Designing a minibinder against ribosomal protein bS20

The target is bS20, a bacterial protein that binds ribosomal RNA in the small subunit of the ribosome. The site runs along its helices and across a short connecting loop, on a surface rich in arginine and lysine with some nonpolar side chains among them. All structures and binding changes here come from a computational model that assesses predicted interfaces, not from measurement.

Target sequence: MANHKSALKRIRQSEKRTARNRHIRSTMRNLVKQVREAAGKKDGETAKNALDRAVPFINKAASKGVIHKATASRKISRLTKLVNELA

Starting binder, a helical protein of 93 residues: SDAAMLEDFLRRLRAARDPVEFENVAYDILALLEDMAEDAGGDRRARRRVERSAERFKRVFERASDETFGARGEEYFAGVARSLAALERALAQ

In silico complex, binder last:
Amino acid sequence: MANHKSALKRIRQSEKRTARNRHIRSTMRNLVKQVREAAGKKDGETAKNALDRAVPFINKAASKGVIHKATASRKISRLTKLVNELA
Amino acid sequence: SDAAMLEDFLRRLRAARDPVEFENVAYDILALLEDMAEDAGGDRRARRRVERSAERFKRVFERASDETFGARGEEYFAGVARSLAALERALAQ
């Protein structure tokens, strides 16, 4: 009996946290996509502007624990290299 | 290194007792595997090995996400751990 009530409370709390984290990941994915799309068009100015928006968000996602710091560093490094190759 | 990062993520995944943490670590692993497959480039055997491991892991992870981590959480963690242990051994080659 007590296990059912505790489980339902935990499921609801988990769902809220999961939804927030999935939103953060979706936003991050869209920002990364904007960098990659501009780079694919070889539009260096647009790619650089997109990178400038993406980097702070990626770091913020790491500080919130949504992605590991090593994952954030890797994403930033790979995107920065991609944009620098356009120069 | 990629192998060291994967090993760390596997340790964190096995230790996860919270579905939210489990999901976050799982996506860290998927992101790493995608990069490894891309980096394998022309080494088709290595690339295919990583891709197969990523597909297997994603399938297990998606099933775990659909079925709750309550009473069945340990079963899903064990299945995920076995799949990723095979990948870890493959990357050591």
């Amino acid at each position: 009996m007590a296990n059912h009530k505790s489980a339902l409370k935990r499921i609801r709390q988990s769902e809220k946290r999961t939804a927030r984290n999935r939103h953060i990941r979706s936003t991050m994915r869209n920002l990364v996509k904007q960098v990659r799309e501009a780079a694919g068009k070889k539009d260096g100015e647009t790619a650089k502007n997109a990178l400038d928006r993406a980097v702070p968000f990626i770091n913020k996602a790491a500080s919130k624990g949504v992605i590991h710091k090593a994952t954030a560093s890797r994403k930033i490094s790979r995107l920065t290299k991609l944009v620098n190759e356009l120069a | 290194s990629d192998a060291a990062m994967l090993e760390d993520f596997l340790r964190r995944l096995r230790a996860a007792r919270d579905p939210v943490e489990f999901e976050n670590v799982a996506y860290d692993i998927l992101a790493l595997l995608e990069d490894m497959a891309e980096d394998a480039g022309g080494d088709r055997r290595a690339r295919r090995r990583v891709e197969r491991s990523a597909e297997r892991f994603k399938r297990v992870f998606e099933r775990a996400s659909d079925e709750t981590f309550g009473a069945r959480g340990e079963e899903y963690f064990a299945g995920v751990a076995r799949s990723l242990a095979a990948l870890e051994r493959a990357l050591a080659q």

Mutations always refer to the binder. Each variant is built on the best design so far, called the reference, and compared with it. Initially, binder helix 2 makes most of the contacts.

With E23R+D28Y, the modelled complex seems much more loosely bound. In helix 2 of the reference, E23 forms salt bridges with target R22 and R25, while D28 hydrogen bonds to target T71 and the backbone of H68. The variant cannot be placed reliably, so its contacts are unknown. Reversing a charge beside arginines and crowding a polar site with a ring are both plausible causes.

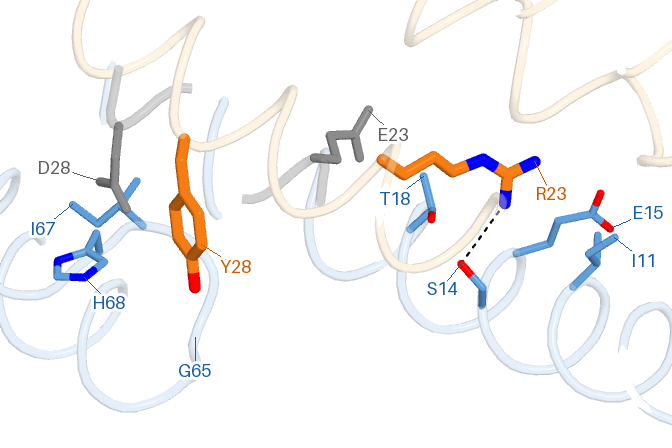
E23R+D28Y near target T18, I67 and H68, with old side chains in gray, new ones in orange and target residues in blue. Here and below, any dashes link polar atoms that lie close in one sampled model; the text follows the consensus of the predictions, so the two can differ.

With E23Y+Y27D, the predicted association deteriorates sharply. Binder Y27 normally lies against target R25, beside the salt bridge from binder E23. This variant in effect swaps the acid and the ring, and its binding mode is uncertain. Keeping the net charge is evidently not enough, which suggests that placement matters.

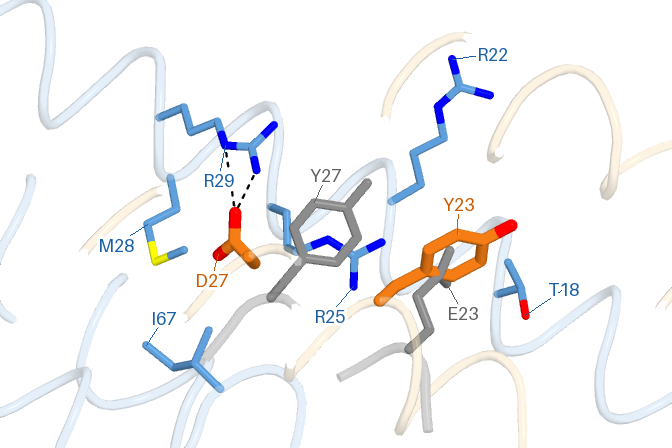
E23Y+Y27D with target R22, R25 and M28.

The P19N+V20N form is predicted to perform far worse than the reference. At the start of helix 2, position 19 only grazes target S14 before and after. V20 rests on target S14 and R17, whereas N20 hydrogen bonds to target N21. That bond may not repay the lost packing, and removing proline may also loosen the start of the helix.

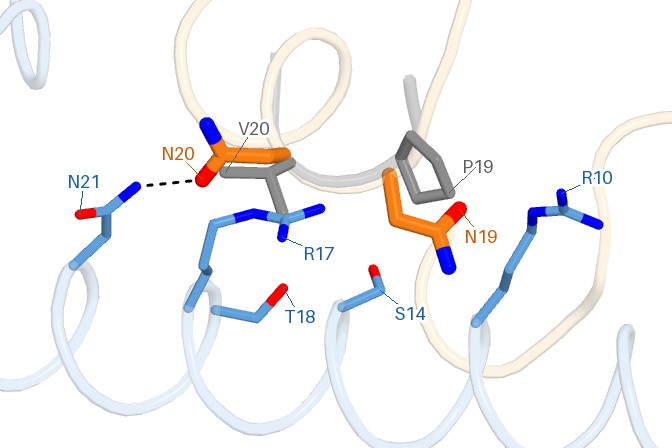
P19N+V20N with target S14, R17 and N21.

For F9L+E23R, the prediction is a large regression. F9, in helix 1, packs against target H68, a contact the smaller leucine does not keep. R23 abandons target R22 and R25 for hydrogen bonds to S14 and T18, as might be expected from charge repulsion. The binder shifts, and its D28 loses the bond to target T71.

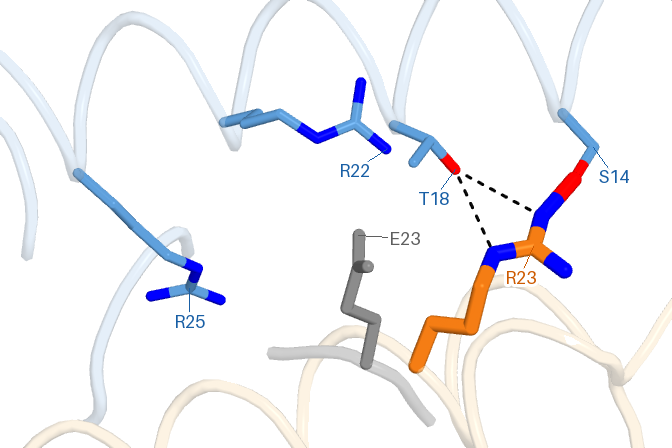
E23R with target S14, T18, R22 and R25.

With D66R+E75P, the modelled complex seems more tightly bound. Neither position, in helices 3 and 4 respectively, touches the target consistently before or after. Binder R12 gains a hydrogen bond to target H68 and binder E23 stops packing on target R22, but the same happens with P19N+V20N, so the contacts do not explain the gain. Both mutations enter the reference.

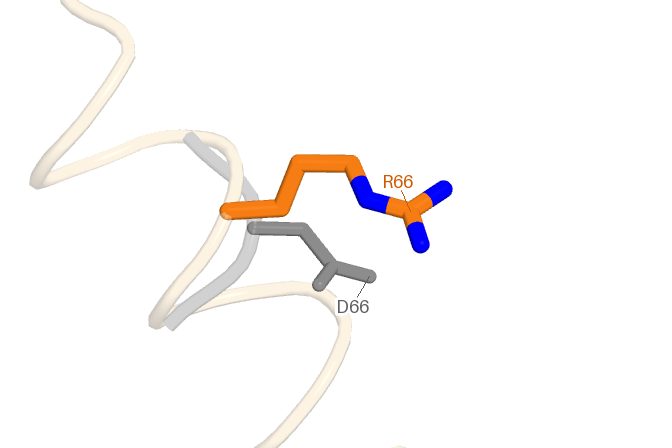
D66R, with no target residue close enough to be drawn.

With N24Y+D35Q, the predicted association weakens greatly. In this reference, binder N24 hydrogen bonds to target N21, R25 and the backbone of G65, and binder D35 pairs with target R36 and K75. No dependable pose emerges for the variant. Tyrosine probably fits poorly where a small amide bonds in several directions, and neutral glutamine cannot form salt bridges.

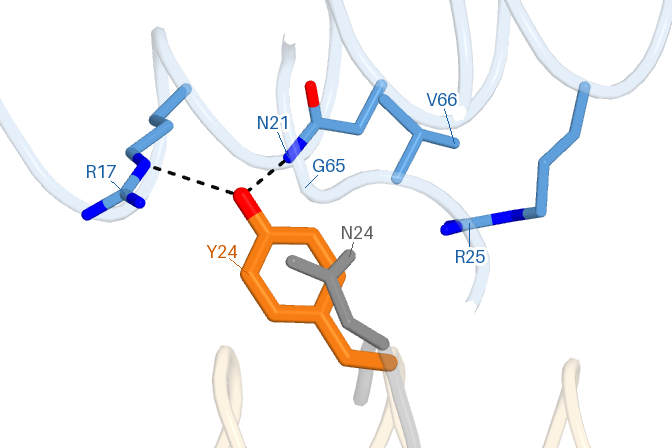
N24Y with target N21, R25, G65 and V66.

The M36E+E38I form is predicted to perform worse than the reference. Late in helix 2, M36 brushes target R74, while E36 finds no lasting partner. Position 38 lies against target R36 as either residue. Binder D39 loses its salt bridge to target R74, which may contribute. An added acid does not necessarily pair up, even on a basic surface.

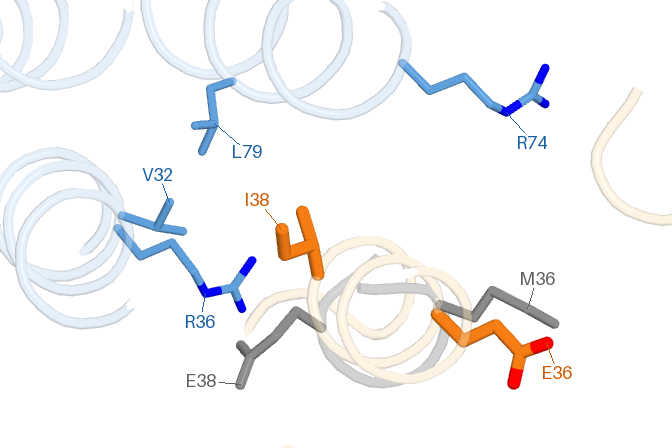
M36E+E38I with target R36 and R74.

For L32Q+E38K, the model indicates a large step backward. In the reference, L32 of helix 2 packs against target R74, and E38 against target R36. The new arrangement is too uncertain to read. Leucine suits the nonpolar stem of an arginine, which glutamine may cover less well, and lysine brings positive charge to an already positive patch.

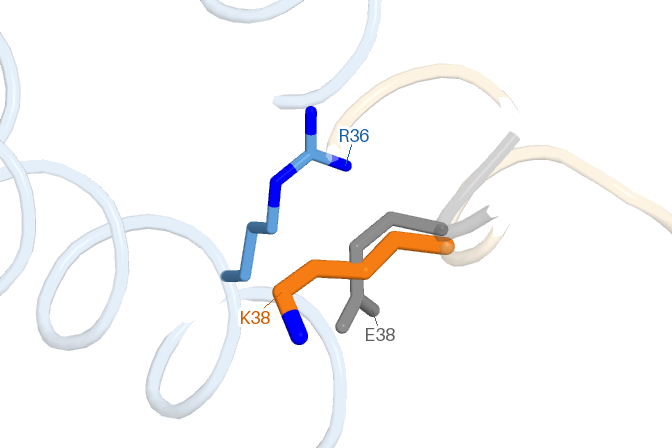
E38K with target R36.

With M5L+L32D+D35E, the modelled complex seems far more loosely bound. These mutations alter M5 of helix 1, which touches target A70 and R74, along with the leucine on target R74 and the aspartate paired with target R36 and K75. Again the binder has no trustworthy placement. Lost nonpolar cover around target R74 is one possible reason.

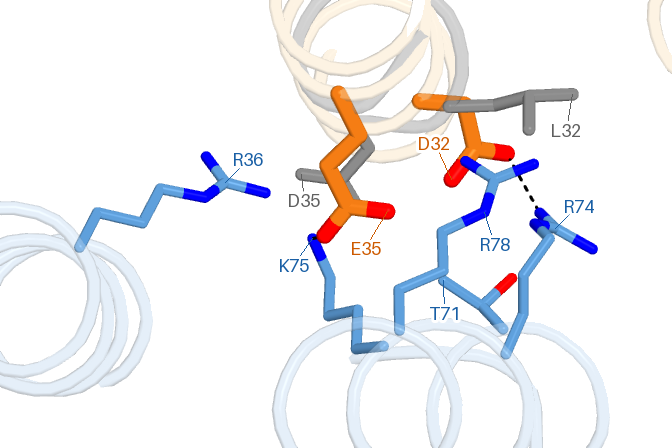
L32D+D35E with target R36, R74, K75 and R78.

With A31Y+A81R, the predicted association improves. A31, midway along helix 2, scarcely reaches target T71 and K75. Tyrosine spans the gap and packs against target M28, I67, T71 and K75, while binder D35 turns from target R36 and K75 toward R78. Position 81 in helix 4 makes no stable contact either way, so the ring is the likelier source of the gain, although it is not tested alone. Both mutations are carried forward.

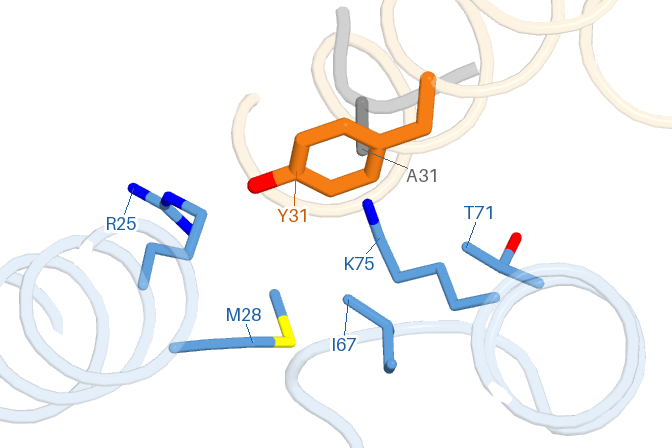
A31Y with target M28, I67, T71 and K75.

The F9T+D18Y form is expected to bind less well than the reference. Threonine, like leucine earlier, loses the contact between binder position 9 and target H68, and the bond from binder R12 to that histidine goes too. In the binder's loop, D18 only skims target R17, and Y18 only skims target R10 and S14. Losing the phenylalanine ring seems the more likely cost.

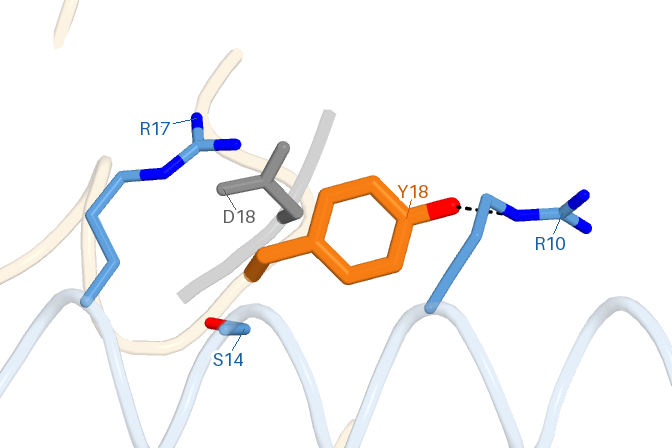
D18Y with target R10, S14 and R17.

For E23R+N24I, the computed result is a regression. R23 again leaves target R22 and R25 for S14 and T18. Isoleucine cannot make the side-chain hydrogen bonds of N24 and holds no regular contact. The binder moves, and the new packing, including binder P19 on target I11, apparently fails to compensate.

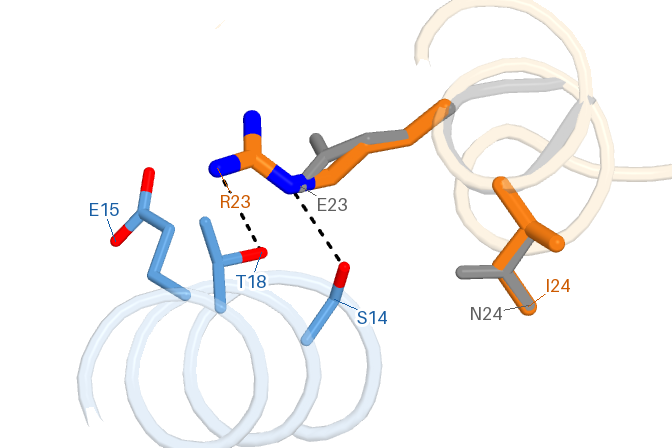
E23R+N24I with target S14, E15 and T18, the old binder overlaid on the new pose.

With R12K+D18Q+E38D, the modelled complex seems more loosely bound. In helix 1, K12 keeps the hydrogen bond to target H68 but lacks arginine's packing, and Q18 loses a marginal contact with target R17. In this reference E38 forms salt bridges with target R36 and R78, whereas the shorter D38 hardly reaches R78. Small losses from conservative changes may add up.

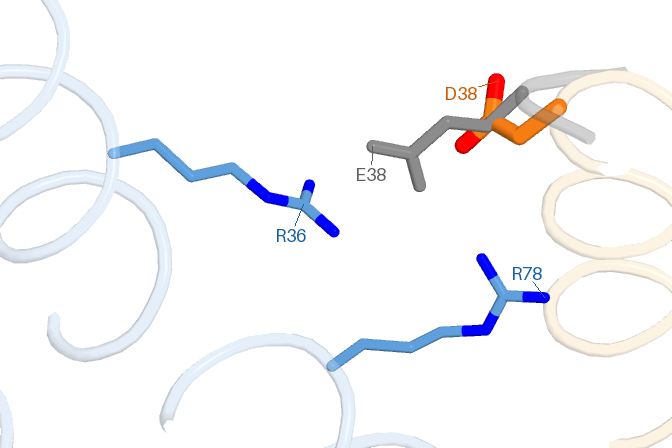
E38D with target R36 and R78.

With Y27F+R72W, the predicted association deteriorates. F27 still lies against target R25, and position 72 in helix 4 remains at the fringe of target I11. Binder D35 loses a backbone hydrogen bond with target R78, while binder D39 gains a salt bridge to target R74. These contacts give no clear explanation.

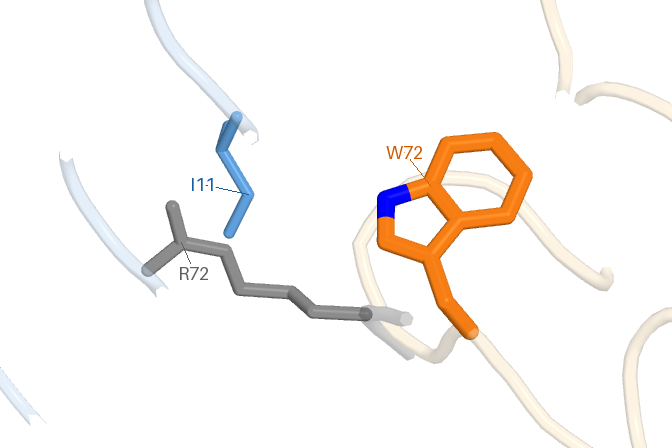
R72W beside target I11, the old binder overlaid on the new pose.

The V20L+D35N form is predicted to fall short of the reference. The larger L20 leaves target S14 and packs on R17, T18 and N21, and binder N24 loses its bond to that asparagine. N35 still hydrogen bonds to target R78 but gives up the salt bridges D35 makes with target R74 and R78. Either crowding at position 20 or lost charge at 35 could be responsible.

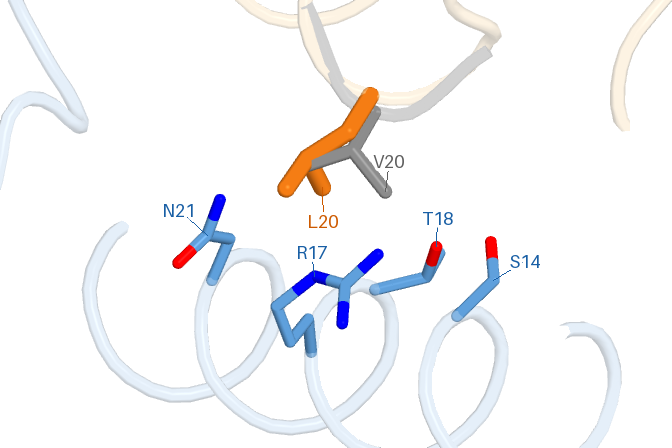
V20L with target S14, R17, T18 and N21.

For D28E+D35E, the prediction is a steep decline. Both glutamates keep the contacts of the aspartates, and E35 even adds a salt bridge to target K75. However, binder F9 comes away from target H68, and binder Y31 from target T71. The longer acids may disturb neighboring packing, although the contacts explain the size of the loss poorly.

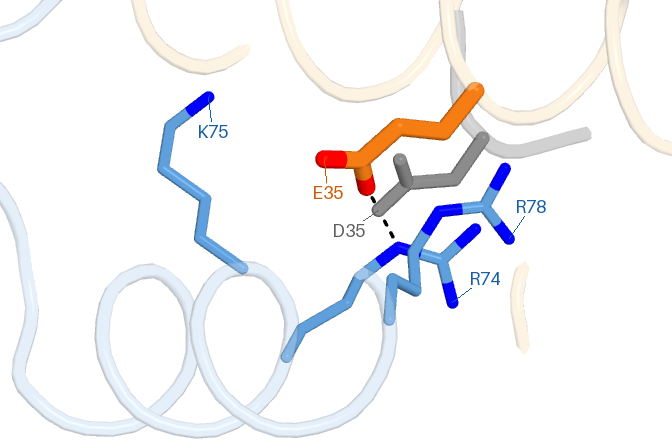
D35E with target R74, K75 and R78.

With E38I+Y76F+S83R, the modelled complex seems much more tightly bound. In helix 4, Y76 has no persistent contact, but F76 packs against target I11 and T18 and makes a backbone hydrogen bond with target R22. Removing the hydroxyl may let the ring settle on this partly nonpolar surface. Nearby, binder P19 now packs on target R10 and I11, and the backbone bond between binder R17 and target R10 appears. The gain comes despite I38 giving up the salt bridges to target R36 and R78, and R83 lying against the like-charged target R29. No mutation is isolated, and all three join the reference.

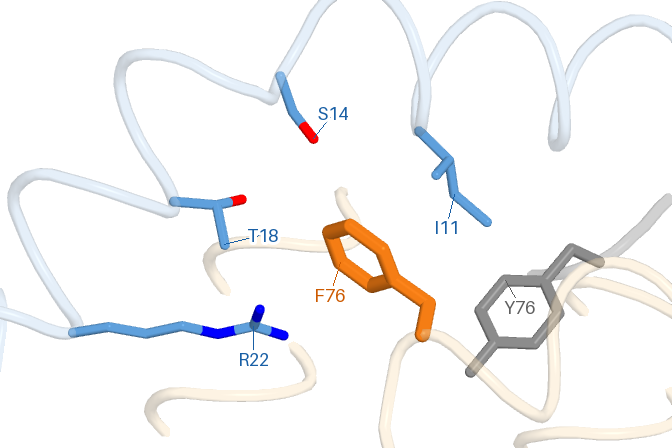
Y76F with target I11, S14, T18 and R22, the old binder overlaid on the new pose.

With F9M+R17P+L32F, the predicted association worsens considerably. Methionine is another replacement at position 9 that loses target H68. Proline, which has no backbone NH and restricts the binder's loop, loses the hydrogen bond to target R10. F32 still packs on target R74. Backbone bonds from binder R66 and E67 to target H4 also vanish, so the damage seems widely spread.

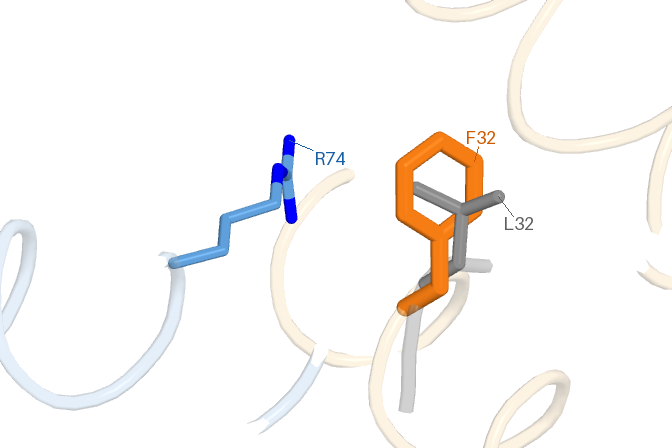
L32F with target R74.

The Y31E+E67G form is predicted to perform far worse than the reference. E31 forms salt bridges with target R29 and K75 but surrenders the ring's packing on target M28, I67 and T71. G67, in helix 3, loses the backbone bond to target H4, and glycine may also weaken that helix. The binder shifts and its P19 leaves target R10 and I11. New salt bridges apparently cannot replace this fit.

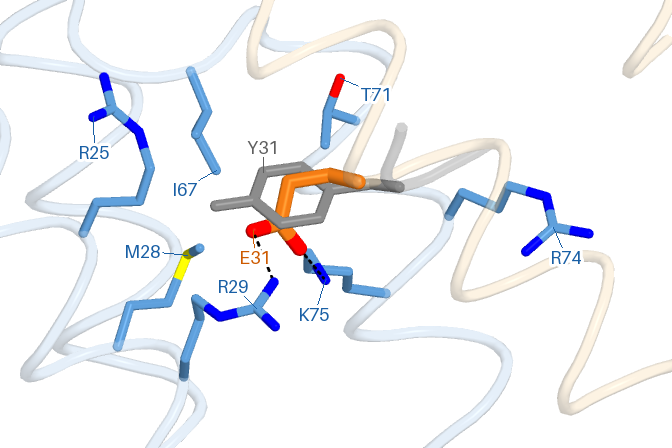
Y31E with target M28, R29, I67, T71 and K75.

The best design overall therefore carries A31Y+E38I+D66R+E75P+Y76F+A81R+S83R. It is predicted to bind far better than the starting binder, with a confidently modelled interface.

Final binder sequence: SDAAMLEDFLRRLRAARDPVEFENVAYDILYLLEDMAIDAGGDRRARRRVERSAERFKRVFERASRETFGARGEPFFAGVRRRLAALERALAQ

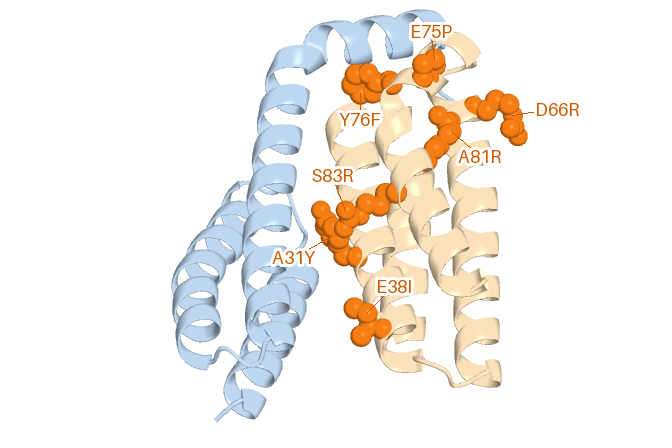
The final complex, with the target in pale blue, the binder in pale orange and side chains that differ from the start as orange spheres.

What the predictions favor is a binder whose helix 2 places acids precisely against the target's basic residues and loop: E23 at target R22 and R25, D28 at target H68 and T71, and D35 at target R74 and R78. Binder position 24 appears to need a small amide for target N21, R25 and G65. Packing is supplied by a compact valine at binder position 20, leucine at 32 and tyrosine at 27.

The model also favors well-placed rings, with binder F9 on target H68, Y31 among target M28, I67, T71 and K75, and F76 on target I11 and T18. Because mutations are made together, these individual preferences remain inferences. The predictions advise against removing the acid at binder position 23, lengthening the aspartates at 28 and 35 together, putting polar residues at 20 or 32, and trading aromatic packing for additional charge.